Nanobody design against a Bacteroidota arsenate reductase

The target was arsenate reductase (glutaredoxin) from Bacteroidota: MKIYHNPRCRKSRETLQILLDNNIEVDIVEYLKHPLTKKEIKNILKLLGISAKELVRKGEKLFKNLYKGQDFSEEEYVNILFLHPILIERPIVVKYNRAVLGRPPINVLALLDGK

The starting nanobody, numbered sequentially rather than by an antibody scheme, was: EVQLVESGGGVVQPGGSLRLSCAASGFTVSGADMYWYRQAAGIERELIASILGEDYARYVDSVKGRFTISRDNSENTMYLQMNSLRAEDTGLYYCARLGLDADDDDDDGGGSDLYWGQGTLVTVSS

A model of the two together, with the target as the first chain:
């Protein structure tokens, strides 16, 4: 499994801990240090089954100050996430062709049933 | 106190080059998420380039291949090398730094925001 992880985020830490407590070998991706490509962001959105707009952390002051009240296309939201990794909602856990947001962290348990 | 001071703007002919500098104080540029924005008269600021994390450079399509963002950690300074300048590149160029907030695990988001410099003017004219 892979976790897109922010160690400064409590829900991200709790989600990782659930995986570790279940003896899961986890590839930890610190996407704020090694930012994702547009292709990776699009793949994550496909696996989560959500729009780029839904993945944006709209509560960040950065988003409010630059983009609030504006209507963007899907590709424009992908560009926002690409240029501002802090705006990507976290954690994201991926198992092969499935993904969940660890919000709440127990959502990750849905990935543990599929061998 | 976080401060960002841009310099290197000026008047240049189309096809020319300029190098902008963003001198930082109150934080270390190494590992910081930093940005160049520009603003033409009567238009909102537009993001043109970012340098993220461990020196991952990113560009909007309109400047890709012409502009290069970089930083020199020993001088605590970020740069924008601008080549093949065009009239539409005219504007006030700002550097910015992402201020990260503490962990936020609820729905209201964090207090992460940009700290801005004062801007440096670039004029591309014949």
């Amino acid at each position: 499994m892979k976790i897109y992880h922010n160690p400064r985020c409590r829900k991200s830490r709790e989600t990782l801990q659930i995986l570790l407590d279940n003896n899961i070998e986890v590839d930890i991706v610190e996407y704020l240090k090694h930012p994702l490509t547009k292709k990776e962001i699009k793949n994550i959105l496909k696996l989560l089954g959500i729009s780029a707009k839904e993945l944006v952390r709209k509560g960040e002051k950065l988003f409010k100050n630059l983009y609030k009240g504006q209507d963007f296309s899907e590709e424009e939201y992908v560009n926002i996430l690409f240029l501002h990794p802090i705006l990507i909602e976290r954690p994201i856990v991926v198992k092969y062709n499935r993904a969940v947001l660890g919000r709440p962290p127990i959502n990750v348990l849905a990935l543990l049933d599929g061998k | 106190e976080v401060q960002l001071v841009e310099s290197g703007g000026g008047v240049v002919q189309p096809g020319g080059s300029l190098r902008l500098s963003c001198a930082a104080s109150g934080f270390t540029v190494s590992g910081a998420d930093m940005y160049w924005y520009r603003q033409a008269a009567g238009i909102e600021r537009e993001l043109i380039a970012s340098i993220l994390g461990e020196d991952y450079a990113r560009y909007v399509d309109s400047v890709k291949g012409r502009f290069t963002i970089s930083r020199d950690n020993s001088e605590n300074t970020m740069y924008l090398q601008m080549n093949s300048l065009r009239a539409e590149d005219t504007g006030l160029y700002y550097c910015a730094r992402l201020g990260l907030d503490a962990d936020d695990d609820d729905d209201d988001g964090g207090g992460s925001d940009l700290y801005w410099g004062q801007g440096t003017l670039v004029t591309v004219s014949s």

All structures and binding effects described here were predicted by computation, and none was measured.

1. The first candidate combined G99->Y, L100->I and L114->Y in CDR3. It was predicted to be advantageous and became the baseline. Y114 lay against target L62 and L66 as the leucine had, while I100 sat more loosely against target R8 and I86. Position 99 made no lasting contact in either form. An aromatic ring may have covered the two target leucines better, but the contacts did not single out any mutation.

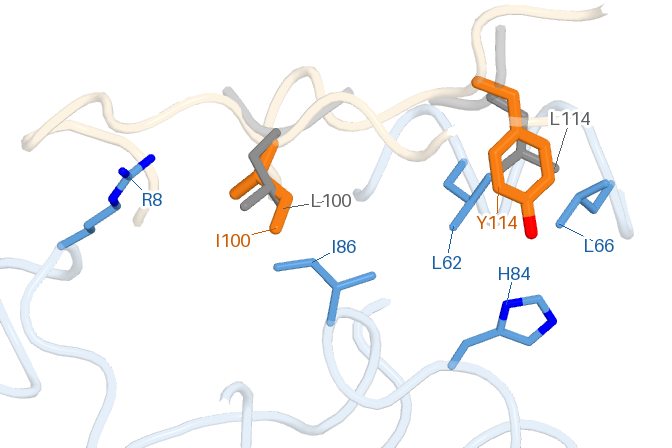
L114->Y and L100->I near target R8, L62, L66, H84 and I86, with old side chains gray, new ones orange and target residues blue. Dashes in these pictures mark polar contacts in a single prediction; the text goes by what most predictions agree on, which may be fewer bonds.

2. S50->L in CDR2 and D113->L in CDR3 were predicted to be severely damaging together. S50 had only grazed target L83, whereas D113 had rested against target K61 and hydrogen-bonded to target N65. The model could not place this candidate reliably. A leucine side chain cannot make that hydrogen bond, although crowding at position 50 may also have contributed.

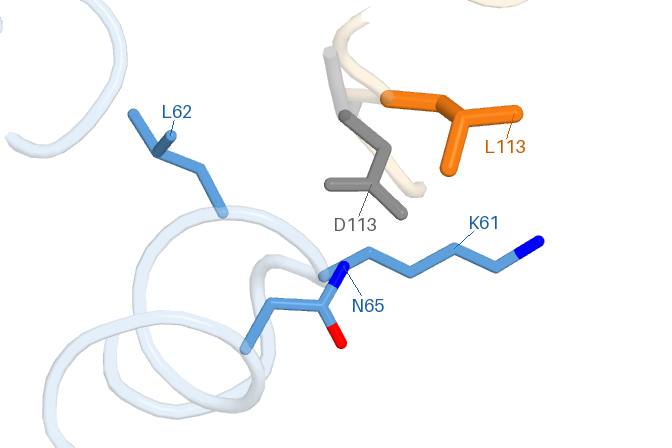
D113->L with target K61, L62 and N65.

3. With D113->E alone, the nanobody was less likely to bind, by the model. The longer acid formed a salt bridge with target K61 but gave up the hydrogen bond to target N65. Binder G110 and S112 lost their backbone bonds to target K61 and L62, and binder D107 lost a salt bridge to target R10. One extra methylene apparently shifted the loop, at a cost that new contacts with target R8 and C9 did not repay.

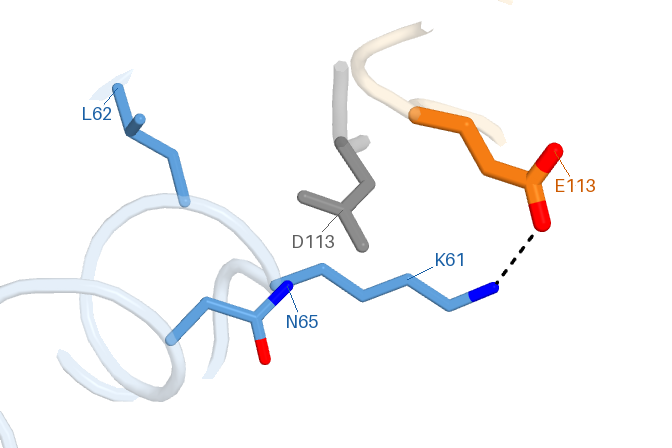
D113->E beside target K61, L62 and N65.

4. The CDR3 pair G111->E and S112->L was predicted to destabilize the complex. S112 had hydrogen-bonded to target E60 and the backbone of target L62, but leucine merely leaned on E60. E111 only brushed target K61, forming no salt bridge. Binder G110 and D113 also lost contacts with K61, and the bridge from binder D107 to target R10 disappeared. This stretch probably needed small residues to bring its backbone close to the target.

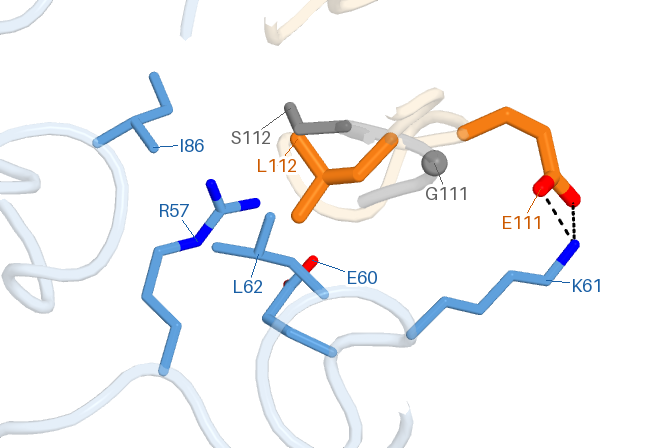
S112->L and G111->E among target R57, E60, K61, L62 and I86.

5. G110->L, S112->T and Y114->R, all in CDR3, left the candidate far less likely to bind, by the model, and no dependable pose emerged. In the baseline, G110 and S112 had hydrogen-bonded along target E60 to L62, and Y114 had covered target L62 and L66. Branched side chains could have distorted the backbone pairing, and a charged arginine seemed a poor partner for two leucines. These effects could not be separated.

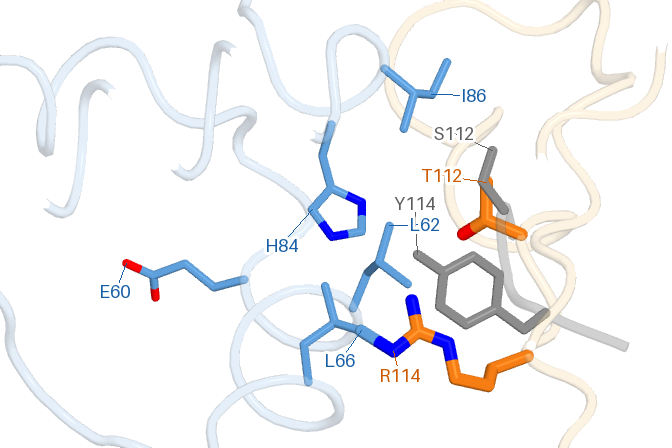
Y114->R and S112->T with target E60, L62, L66, H84 and I86.

6. A large destabilization was predicted for L52->W in CDR2 with L98->G and D108->G in CDR3. L52 had fitted against target P35 and P85, and L98 against target I86, while D108 had lain at the fringe of target R57, G59 and R103. The new binding geometry was uncertain. Tryptophan may have been too large for the proline surface, and the glycines removed a hydrophobic side chain and a charge while probably loosening the loop.

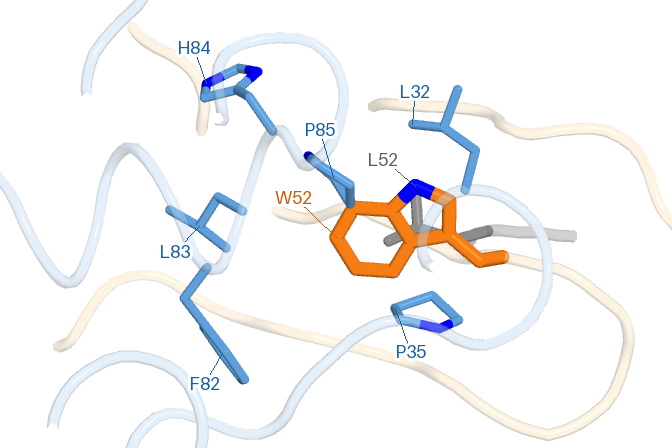
L52->W near target L32, P35, F82, L83, H84 and P85.

7. This candidate carried S50->Y in CDR2 with D105->S and S112->T in CDR3, and was predicted to be very damaging. S50 and D105 had made only glancing contact with target L83 and R10, respectively, while S112 had bonded to target E60 and L62. Without a credible pose, the cause stayed open. S112->T was shared with candidate 5, which made it a suspect, but it was never tested alone.

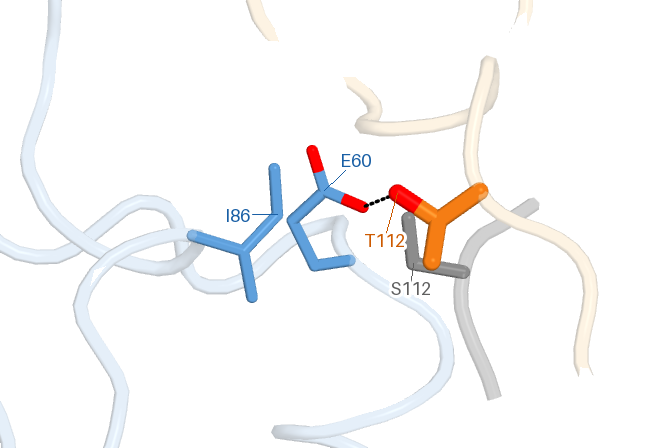
S112->T beside target E60 and I86.

8. R58->S, a single CDR2 mutation, was predicted to destabilize the complex greatly, and the model settled on no clear arrangement. The arginine had hydrogen-bonded to the backbone of target L36 and F82 while lying against target F82 and L83. Serine was presumably too short for either job. Arginine can anchor an interface without an acidic partner, because backbone carbonyls also accept its hydrogen bonds.

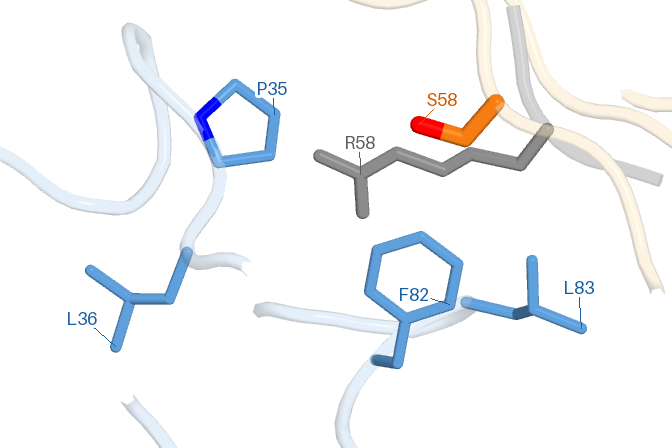
R58->S with target P35, L36, F82 and L83.

9. A32->I in CDR1 made the nanobody more likely to bind, by the model, and was carried forward. Neither residue had a persistent contact with the target. Elsewhere, binder E54 came to rest on target H34 and binder D106 gained a salt bridge to target R10, while binder D107 lost its bridges to target R10 and K11. The benefit was probably indirect, perhaps through packing within the nanobody that adjusted its loops.

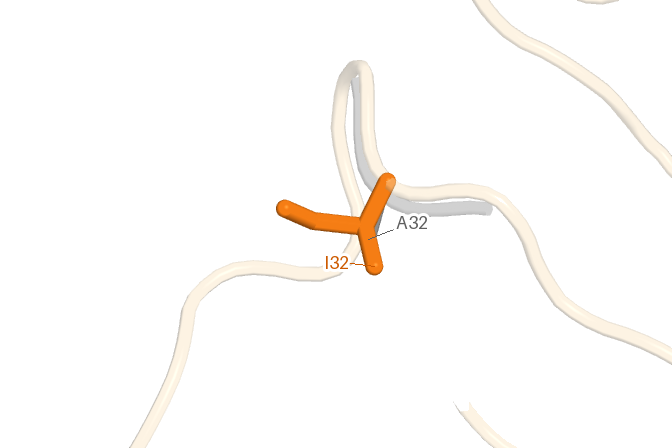
A32->I, with no target residue close enough to be drawn.

10. Together, Y35->S in CDR1 and D104->L in CDR3 were predicted to stabilize the complex, and both entered the baseline. Y35 had skimmed target L83 and H84, and D104 had sat near the like charge of target E60. Neither replacement held a target contact, but binder D107 regained its salt bridge to target K11. Less repulsion at 104 or less bulk at 35 could have explained the gain, and this candidate alone could not distinguish them.

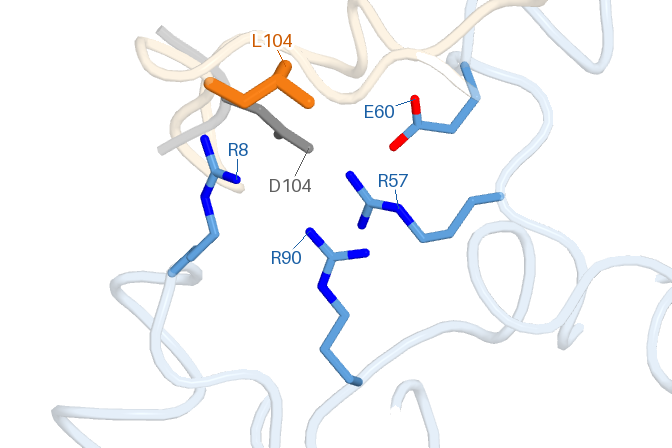
D104->L near target R8, R57, E60 and R90.

11. R58->D in CDR2, with I100->L and D113->E in CDR3, was predicted to be highly damaging and yielded no trustworthy pose. Aspartate could not donate the hydrogen bonds that R58 had made to the backbone of target L36 and F82. I100 had contacted target R8 and I86, as leucine did at the start, and D113->E had already been unfavorable alone. Losing the arginine was a plausible main cause, though it was not isolated here.

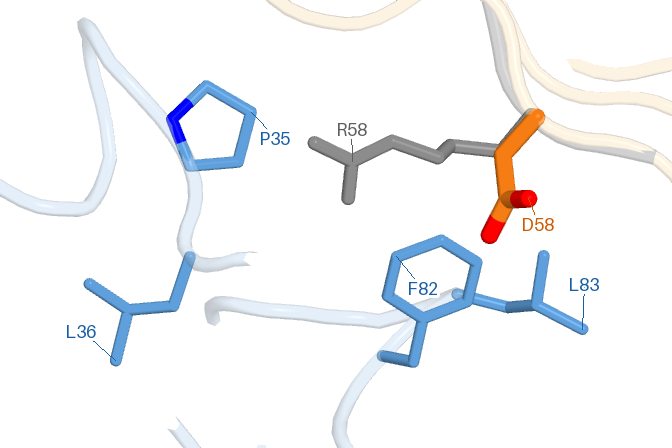
R58->D, laid onto the baseline pose, with target P35, L36, F82 and L83.

12. The candidate with R58->M in CDR2 and D101->Q and A102->W in CDR3 was much less likely to bind, by the model. Methionine kept contact with target F82 and L83 but lost target P35 and the backbone hydrogen bonds. Nearby, binder E54 lost its bond to target K33, and binder Y56 released target H34. W102 settled against target R8 as Q101 left it. Hydrophobic contact at 58 seemed insufficient to hold CDR2, although the other mutations may have contributed.

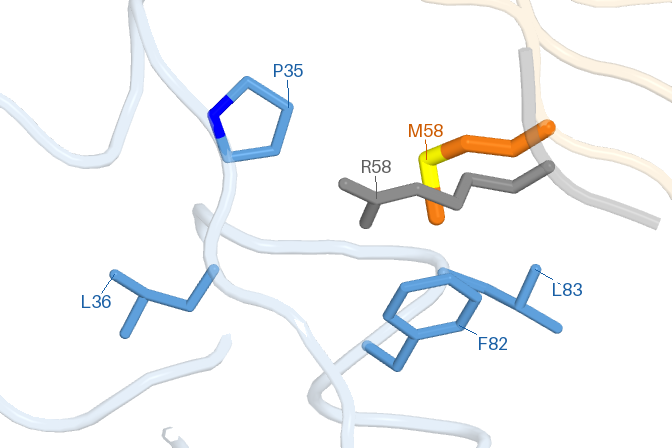
R58->M beside target P35, L36, F82 and L83.

13. L104->D restored the original CDR3 residue, was predicted to be advantageous and gave the new baseline. Where leucine had made no lasting contact, aspartate now formed salt bridges with target R57 and R90, and its backbone bonded to R90. Binder D105 also gained a bond to the backbone of target R10. These interactions apparently outweighed the repulsion from target E60. The design now differed from candidate 9 only by Y35->S, pointing to that mutation as the useful half of candidate 10.

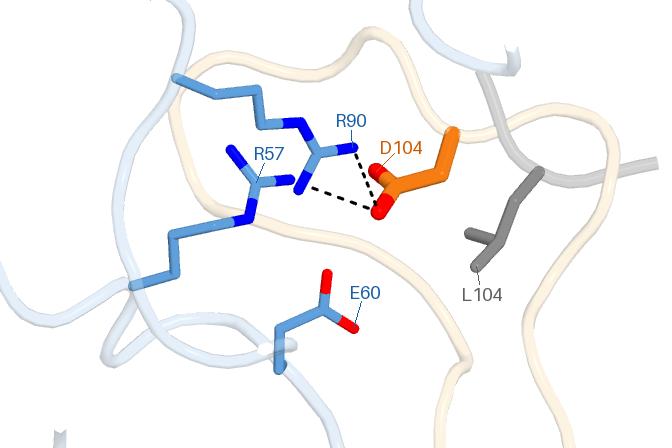
L104->D among target R57, E60 and R90.

14. D33->K in CDR1, with D106->L and D113->P in CDR3, was predicted to destabilize the complex severely. D33 had lightly touched target L32 and P85, the D106 backbone had bonded to target R57 and R103, and D113 had engaged target K61 and N65. No reliable complex was obtained. Proline would have removed the N65 bond and constrained the loop, while leucine took an acid away from a basic surface, but the blame could not be divided.

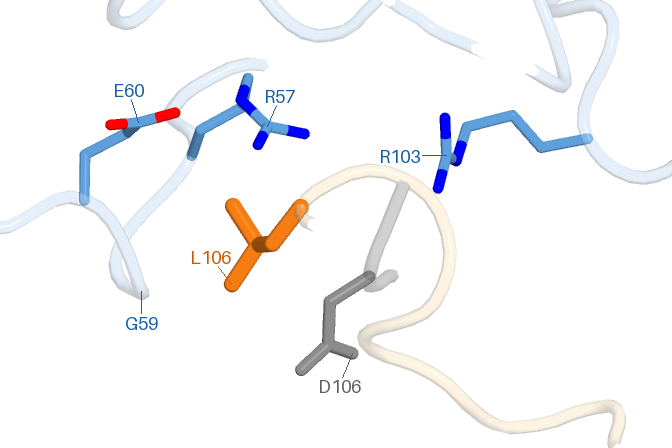
D106->L with target R57, G59, E60 and R103.

15. On its own, R58->V in CDR2 was predicted to be strongly damaging. Valine lay against target F82 and L83, but no longer reached target P35 or bonded to the F82 backbone. Binder E54 slipped off target H34, and a new salt bridge from binder D106 to target R10 did not compensate. This supported the inference that position 58 needed reach and hydrogen-bond donors as well as nonpolar contact.

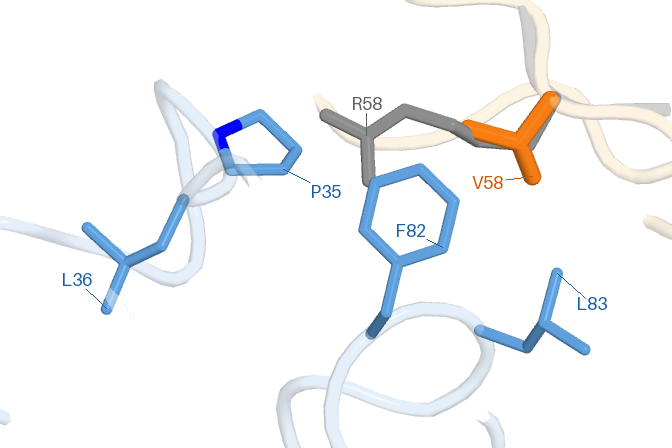
R58->V near target P35, L36, F82 and L83.

16. E54->D and R58->K in CDR2 and D113->E in CDR3 each preserved charge. By the model, the candidate was far less likely to bind, and its placement was unresolved. E54 had engaged target K33 and H34, R58 target P35 and F82, and D113 target K61 and N65. Side-chain length and shape evidently mattered, though lysine could not be judged separately, especially alongside the already unfavorable D113->E.

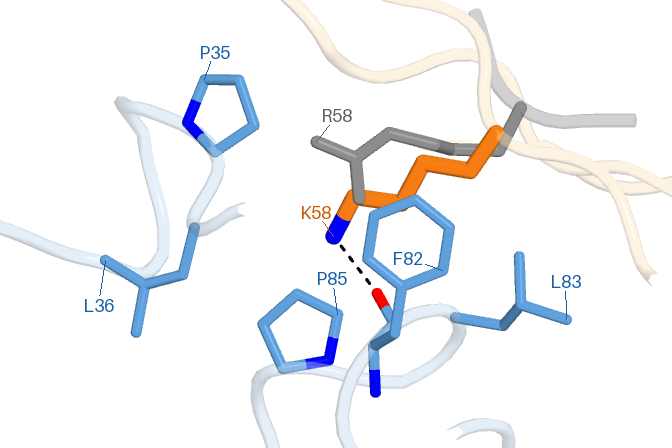
R58->K with target P35, L36, F82, L83 and P85.

17. S112->R in CDR3 was predicted to be very damaging by itself. The serine's backbone had hydrogen-bonded to target E60 and L62, and with arginine the model found no convincing pose. Although E60 offered an opposite charge, a long side chain probably did not fit where the loop ran so close to the target. That reading also agreed with the candidates carrying leucine or branched threonine here.

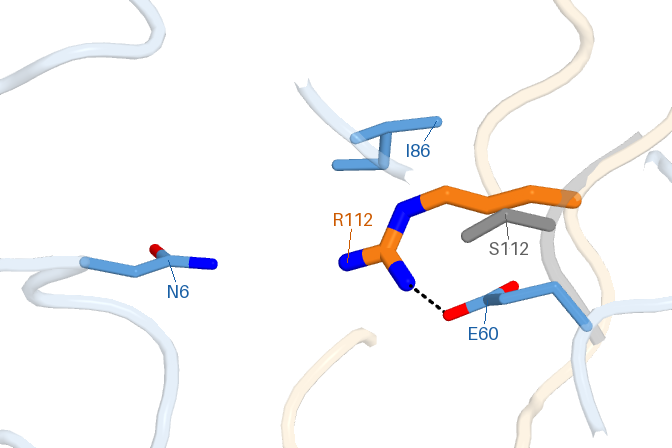
S112->R near target N6, E60 and I86.

18. G111->P in CDR3 was predicted to destabilize the complex sharply. Glycine had only skirted target E60 and K61, and proline still grazed E60. The clearer losses were farther away: binder R58 lost its bond to target F82, binder I100 its contact with target I86, and binder D104 its backbone bond to target R90. Glycine may have permitted a loop shape that proline's ring could not adopt.

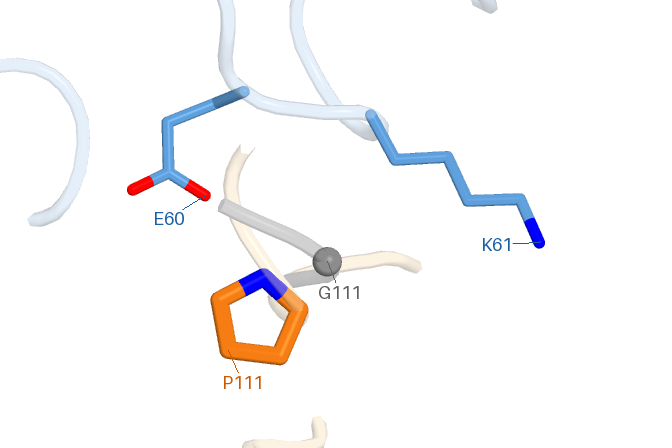
G111->P beside target E60 and K61.

Candidate 13 was the best design overall, with a confidently modelled interface, and was far more likely to bind than the starting nanobody, by the model. It carried A32->I, Y35->S, G99->Y, L100->I and L114->Y: EVQLVESGGGVVQPGGSLRLSCAASGFTVSGIDMSWYRQAAGIERELIASILGEDYARYVDSVKGRFTISRDNSENTMYLQMNSLRAEDTGLYYCARLYIDADDDDDDGGGSDYYWGQGTLVTVSS

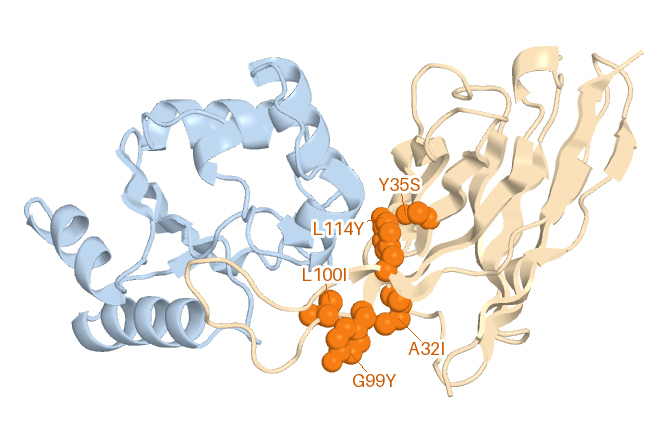
The whole final complex, with the target pale blue, the binder pale orange and side chains that differ from the start as orange spheres.

The predictions favored an acidic CDR3 segment facing the target's basic residues. Binder D104 paired with target R57 and R90, binder D107 paired with target K11 and R103, and the aspartates between them added hydrogen bonds. Farther along the loop, small residues were preferred at binder G110, G111 and S112, where the backbone followed target E60 to L62. Aspartate at 113, bonding to target N65, was favored over glutamate.

In CDR2, the model favored arginine at 58, which combined contact with target P35 and F82 with a hydrogen bond to the target backbone. Binder E54 and Y56 held the adjoining target H34. Nonpolar and aromatic side chains completed the interface: binder L47 on target L83, L52 on target P35 and P85, L98 and I100 on target I86, and Y37, Y114 and W116 on target L66. Isoleucine at 32 and serine at 35 appeared to help indirectly.

The predictions argued against replacing binder R58, lengthening D113, or adding bulk or rigidity at positions 110 to 112. They also favored keeping binder D104 despite the nearby target E60, provided it could reach the surrounding arginines.